A tryptophan on one strand of the target, a bacterial helix-turn-helix domain protein, was the landmark of this site. With a nearby leucine and phenylalanine, it formed a hydrophobic surface for a 93-residue helical minibinder.

Target sequence: MNGFINVHQAAAKWDVTPRQIQLWCKAGKFEGALKWNNRDWVIPENAERPPIVRHKHKLNKKIGGDSNNG

Starting binder: SFSDRELIRLILRLIIAIMKALGLKSLTEEQKRALERIFMGSSLRNAVEVLVNYMQERGLSNSYVISVARSRGFSEREIRAVMRLVREEQARQ

Predicted complex (target, then binder):
């Protein structure tokens, strides 16, 4: 690992969409990344791939959870 | 005065200095060389935009950036040249 990659390259490298890379960049998941223009970033190539976690926190308004019956 | 290429290099040096001053990830020498190639393949205007965007993301004032530049050995001539470009870009945004 010896360089920087852009959003498209990171997406291909980690088999995710460019949008997911942009969301991670905006969330600060890549320390040392620099915003390059409207929709691109330069990201340290040695950055760790952020964990892929299915967060359903917003979607999940838990019909069977605590909110319905305390 | 400074050529565009000299200014692009100064801007990159300043970004790296700010990262170090903030205690963020230190770039390896290989990464610095790679980033230099990226910046040198771009335009001066784009390099200035990157610096200003970084300042906005981190909430950094112009005076803070000037103090970092001085602490890292930038001359007053160099600081004046870069900060003129920074102020121009800030006015455009």
């Amino acid at each position: 690992m010896n360089g920087f990659i852009n959003v498209h390259q990171a997406a291909a490298k980690w088999d995710v969409t460019p949008r997911q890379i942009q969301l991670w960049c905006k969330a600060g998941k890549f320390e040392g990344a620099l915003k390059w223009n409207n929709r691109d970033w330069v990201i340290p190539e040695n950055a760790e791939r952020p964990p892929i976690v299915r967060h359903k926190h917003k979607l999940n308004k838990k019909i069977g959870g605590d909110s319905n019956n305390g | 005065s400074f050529s565009d290429r000299e200014l692009i290099r100064l801007i990159l040096r300043l970004i790296i200095a700010i990262m170090k001053a903030l205690g963020l990830k230190s770039l390896t020498e290989e990464q610095k060389r790679a980033l230099e190639r990226i910046f040198m393949g771009s335009s001066l205007r784009n390099a200035v935009e990157v610096l200003v965007n970084y300042m906005q993301e981190r909430g950094l004032s112009n005076s803070y950036v000037i103090s970092v530049a001085r602490s890292r050995g930038f001359s007053e001539r160099e600081i004046r040249a870069v900060m003129r470009l920074v102020r121009e870009e800030q006015a455009r945004q």

All structures here were predicted, and every verdict on binding was computed from them rather than measured.

At the start, binder helices 2 and 3 surrounded target W36, helices 1 to 3 met target L34, and helix 2 covered target F4. Each mutant was compared with the parent sequence, meaning the best design up to that point.

## Mutant 1

Q31N+V50L was less likely to bind, by the model. Binder Q31 had rested on target F4 and hydrogen-bonded to target N46, while binder V50 lay against target L34 and W36. A shorter amide might fall short and a leucine might crowd the strand, but the mutant could not be placed reliably enough to tell.

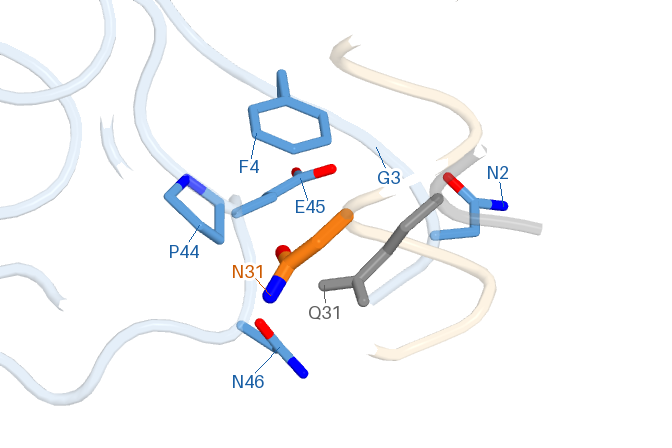
Q31N overlaid on the parent's pose near target F4 and N46, with the old side chain gray, the new one orange and target residues blue. Throughout, dashed lines are the polar contacts of just the one model drawn; the discussion ignores those that don't recur across predictions.

## Mutant 2

M19Y+E30D+N46S+E57D lowered the predicted chance of binding. Binder M19 had contacted target G32 and L34, binder E30 target N2, and binder N46 target W36, while binder E57 was peripheral. With no dependable structure for the mutant, the cause remained open.

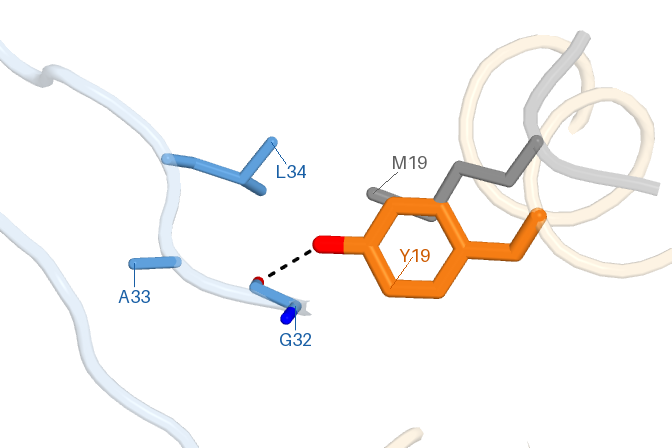
Binder M19Y beside target G32, A33 and L34.

## Mutant 3

The model judged F39V+N53E less likely to bind. Binder F39 had spanned target L34 and W36, whereas binder N53 only grazed target K35. Losing the aromatic ring was a plausible cause, though the new arrangement was uncertain and neither substitution was tested alone.

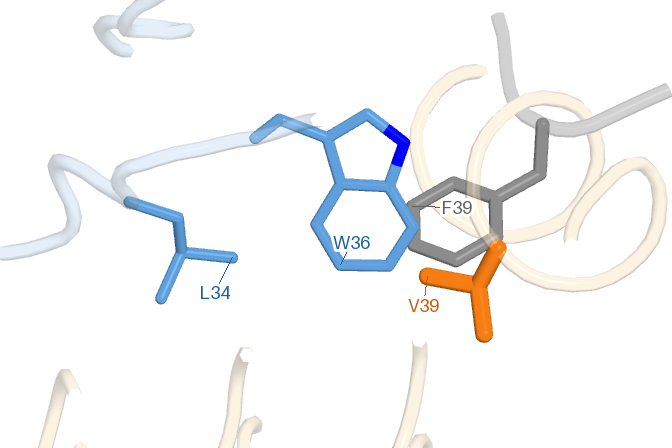
Binder F39V with target L34 and W36.

## Mutant 4

L24F+I38L was far more likely to bind, by the model, and became the parent sequence. In the binder's first loop, L24 had hardly reached target E31; the phenylalanine lay against target E31, G32 and P44, with a backbone hydrogen bond to E31. On helix 2, position 38 kept target W36 and exchanged V42 for M1. Binder L27, Q31 and A34 also gained contacts, although I15 left target L34. Broader coverage may explain the pair's gain.

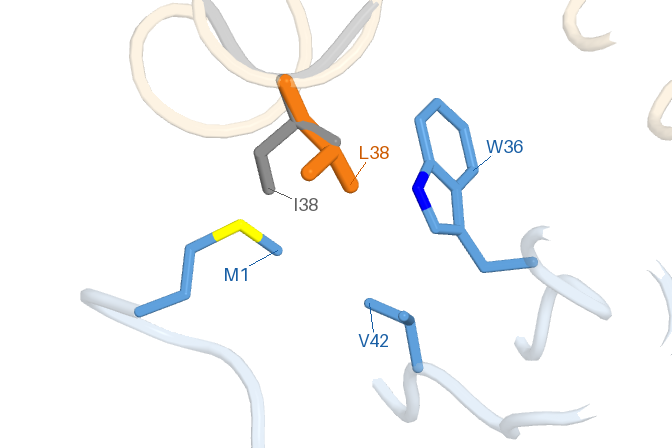
I38L near target M1, W36 and V42, with the old binder overlaid on the new pose.

## Mutant 5

With L38A+F39V, predicted binding became far less likely. Both original helix 2 residues had touched target W36, with binder L38 also reaching target M1 and binder F39 target L34. No trustworthy pose emerged, but shrinking both probably removed much of the tryptophan's hydrophobic cover.

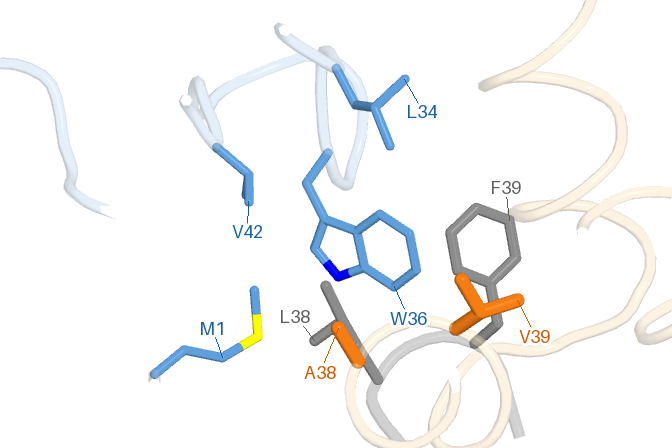
L38A+F39V overlaid on the parent's pose, with target M1, L34, W36 and V42.

## Mutant 6

E57T raised the modelled likelihood of binding and was carried forward. The helix 3 glutamate had leaned on target W41; threonine only brushed it and target C25, K26 and G28. Binder R58 gained a hydrogen bond to the backbone of target G28, while binder L27 drew back from target P44. A small, neutral side chain may have let the neighboring arginine settle closer.

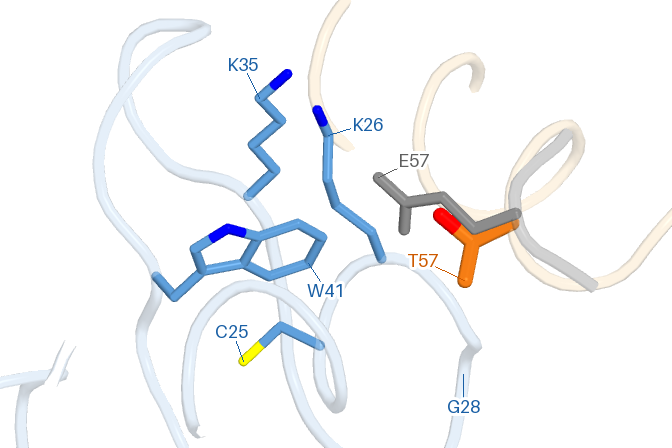
Binder E57T among target C25, K26, G28 and W41.

## Mutant 7

K20E+Q31V+R58Q+S63D came out less likely to bind in the model. Binder V31 kept target F4 but lost glutamine's hydrogen bonds to target G3 and N46. Binder Q58 gave up arginine's bonds to the target backbone at G28, F30 and E31. Binder positions 20 and 63 made no lasting contact, so the missing hydrogen bonds were the likelier cause.

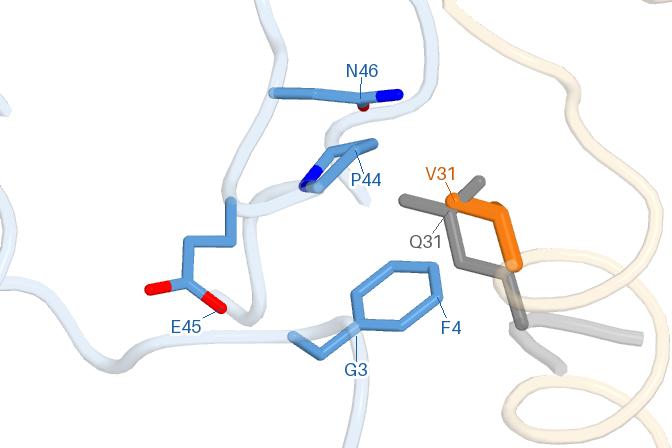
Binder Q31V near target G3, F4 and N46.

## Mutant 8

For K25R+L27S+F39Y+N46H, the computed chance of binding fell sharply. In the binder loop, position 25 lost hydrogen bonds to target E31 and N46, and position 27 lost its faint contact with target F4 and P44. Binder Y39 retained target W36 but not L34, and binder H46 bonded to the target backbone at W36 instead of N37. The tyrosine's hydroxyl may suit this nonpolar patch poorly, but its effect was not isolated.

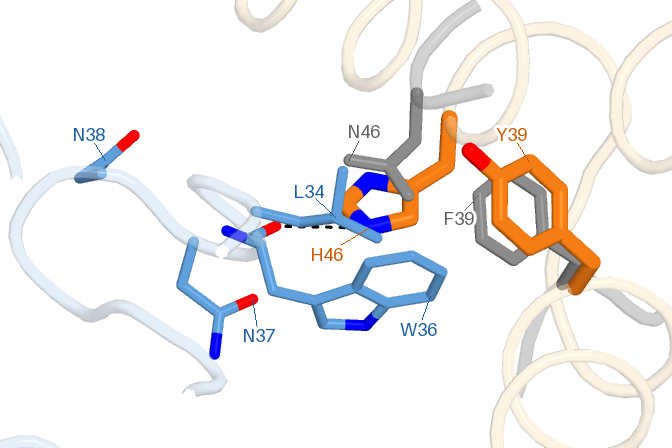
Binder F39Y+N46H with target L34, W36, N37 and N38.

## Mutant 9

F24V+L35M made binding less likely, by the model. Binder V24 still touched target E31, and M35 on helix 2 kept target F4 while losing L34. Binder K25 gained a salt bridge to target E48, but it and binder R58 each lost a hydrogen bond. Together these losses may have loosened the fit.

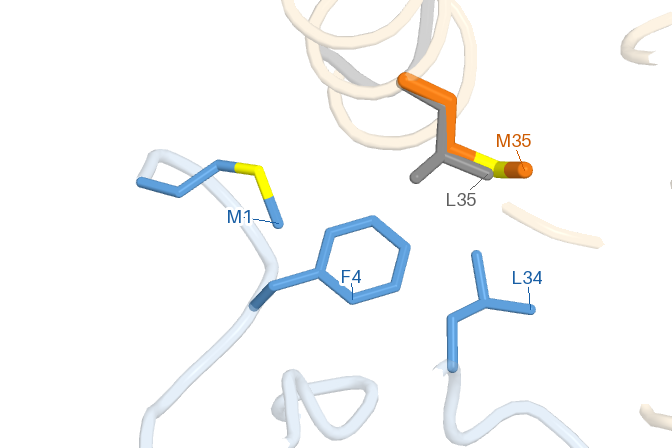
Binder L35M beside target M1, F4 and L34.

## Mutant 10

F24V+Q31L+L35M+L38M was predicted more likely to bind, and all four substitutions entered the parent sequence. Binder V24 and M35 behaved as in the previous mutant. Binder L31 gave up hydrogen bonds but added target P44 to G3 and F4, while binder M38 reached beyond target W36 to F4 and V42. Binder R58 also formed a salt bridge with target E31.

Since F24V+L35M alone had been unfavorable, Q31L+L38M made the difference as a pair, probably by extending hydrophobic packing around target F4.

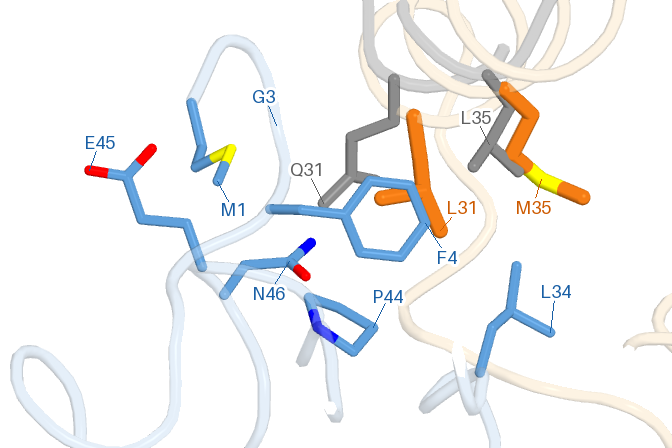
Binder Q31L+L35M with target G3, F4, L34 and P44.

## Mutant 11

M38I+N46Q reduced the predicted likelihood of binding. Binder I38 held target F4 and W36 but no longer reached V42. On helix 3, Q46 bonded to the backbone of target W36 in place of N37, and binder N53 lost its bond to target N38. Either the shorter reach at 38 or the shifted hydrogen bonding could have been responsible.

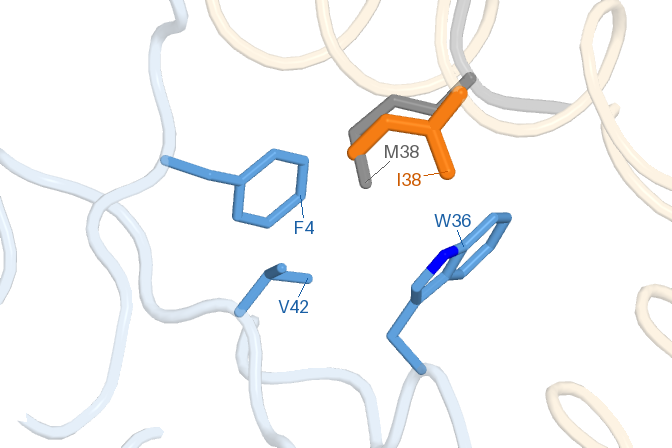
Binder M38I against target F4, W36 and V42.

## Mutant 12

By the model, I15Y+N53D was far less likely to bind. Y15 on helix 1 made fuller contact with target L34, but D53 on helix 3 lost asparagine's packing against target K35 and its hydrogen bond to target N38. Binder M19, M38 and F39 each shed a contact too, suggesting that tyrosine's bulk or the lost bond had shifted the interface.

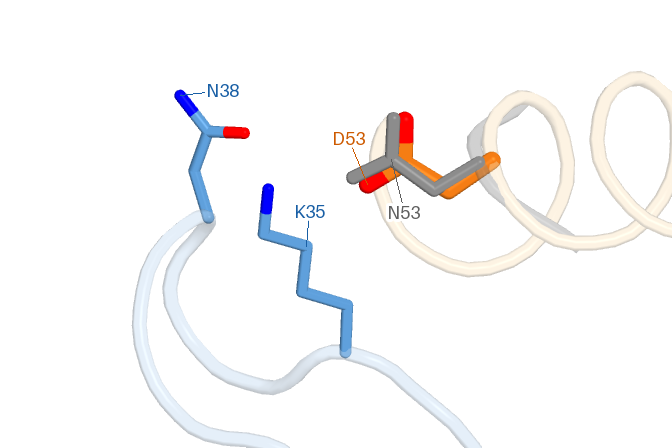
Binder N53D near target K35 and N38.

## Mutant 13

E30T left the modelled chance of binding about the same and was not kept. The helix 2 glutamate had touched target G3 while sitting near the like-charged target E45. Threonine only skimmed the target's first three residues, so reduced repulsion may have offset reduced contact.

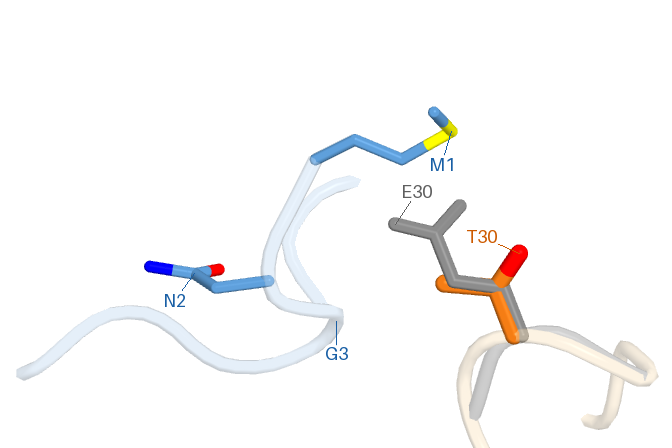
Binder E30T beside target M1, N2 and G3.

## Mutant 14

R37N+E49L was about as likely to bind as the parent sequence, by the model, and was set aside. Binder position 37 lost only a glancing contact with target N2, and position 49 met target N38 as either glutamate or leucine. Both seemed tolerant, even though binder F39 slipped off target L34.

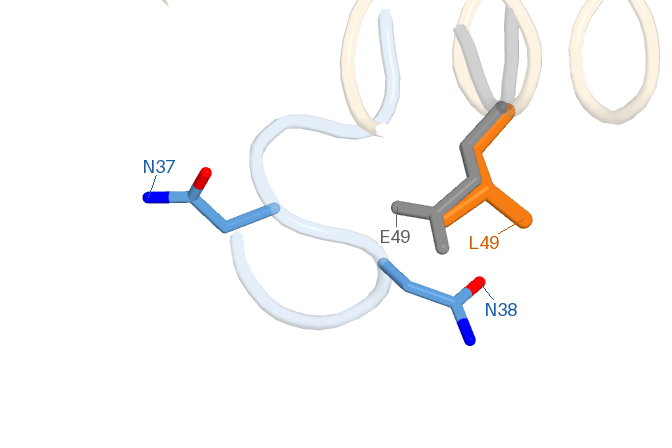
Binder E49L with target N37 and N38.

## Mutant 15

Predicted binding was less likely with N46F. The binder's asparagine had fitted against target W36 and N37 and hydrogen-bonded to the N37 backbone. Phenylalanine, whose side chain cannot make that bond, scarcely met W36. Binder F39 also lost target L34, and binder N53 its bond to target N38. This position appeared to favor a compact polar group despite its aromatic neighbor.

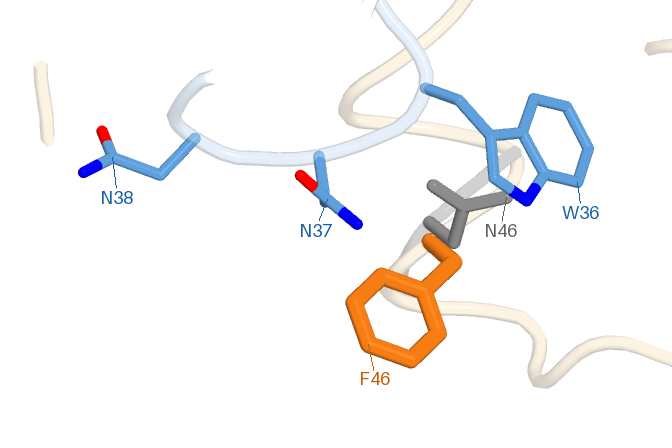
Binder N46F near target W36, N37 and N38.

## Mutant 16

S26E made no appreciable difference to the computed likelihood of binding, so the parent sequence stood. The binder's loop serine had touched target P44. Glutamate added target N46 and A47 but approached the negative charge of target E31, perhaps cancelling the benefit.

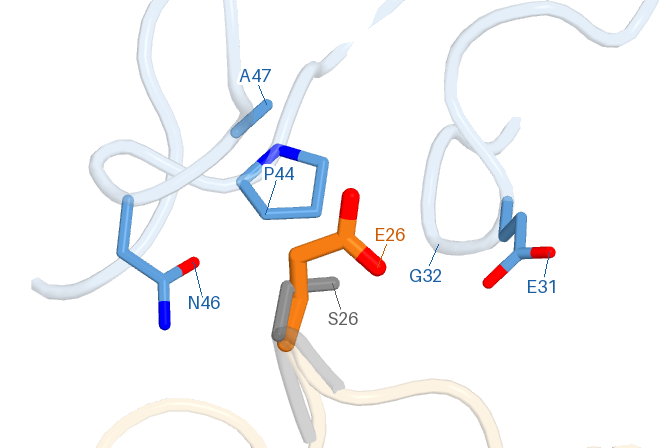
Binder S26E among target E31, P44, N46 and A47.

## Mutant 17

The model rated V24I+F39W+S42H+E49Q far less likely to bind. Binder I24 and Q49 preserved contacts with target E31 and N38, respectively, and binder H42 closed in on target W36. Binder W39 kept target W36 but lost L34, while binder N46 lost packing against target N37 and binder R58 switched backbone partners from target E31 to G28. Two larger side chains may have crowded target W36, though the contacts did not explain so large a drop.

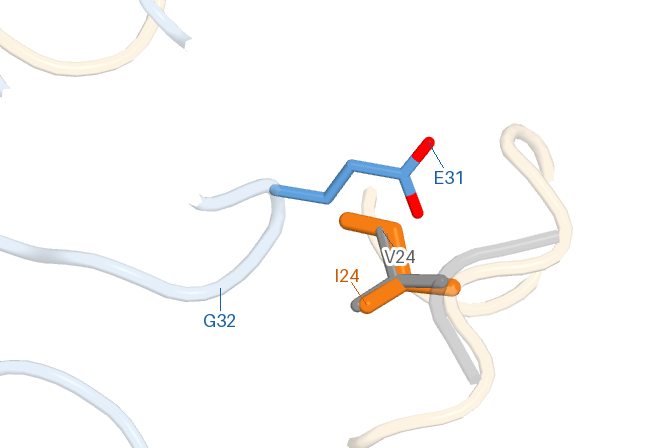
Binder V24I beside target E31 and G32.

## What the predictions favored

The best design was mutant 10, which differed from the start by L24V+Q31L+L35M+I38M+E57T. It had a confidently predicted interface and was far more likely to bind than the start, by the model.

Final binder: SFSDRELIRLILRLIIAIMKALGVKSLTEELKRAMERMFMGSSLRNAVEVLVNYMQTRGLSNSYVISVARSRGFSEREIRAVMRLVREEQARQ

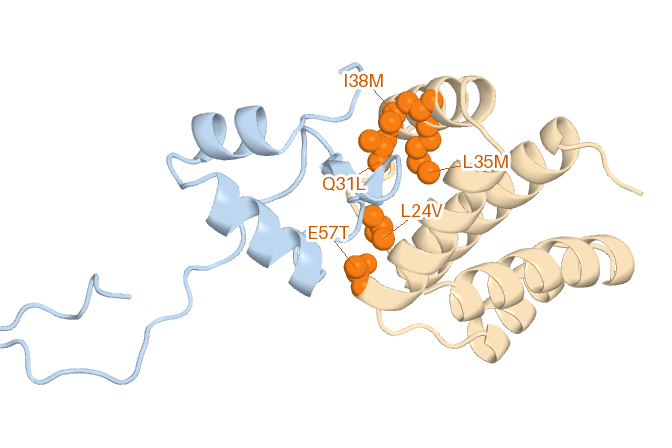
The final complex, with the target pale blue, the binder pale orange and side chains that differ from the start as orange spheres.

The predictions favored a continuous hydrophobic face over target F4, L34 and W36. On the binder, that meant leucine at 31 paired with a long, flexible methionine at 38, plus phenylalanine at 39, supported by M19, M35, V50 and Y54. Along helix 3 they favored polar partners: asparagines at 46 and 53 for target N37 and N38, arginine at 58 for target E31, and threonine over glutamate at 57. Binder positions 26, 30, 37 and 49 each tolerated a change.

The predictions argued against replacing binder F39 or N46. Every mutant that did so fared worse, although only N46F was tested alone. Acidic residues at binder position 53 and glutamine at 58 also looked best avoided, on the weaker evidence of combined substitutions.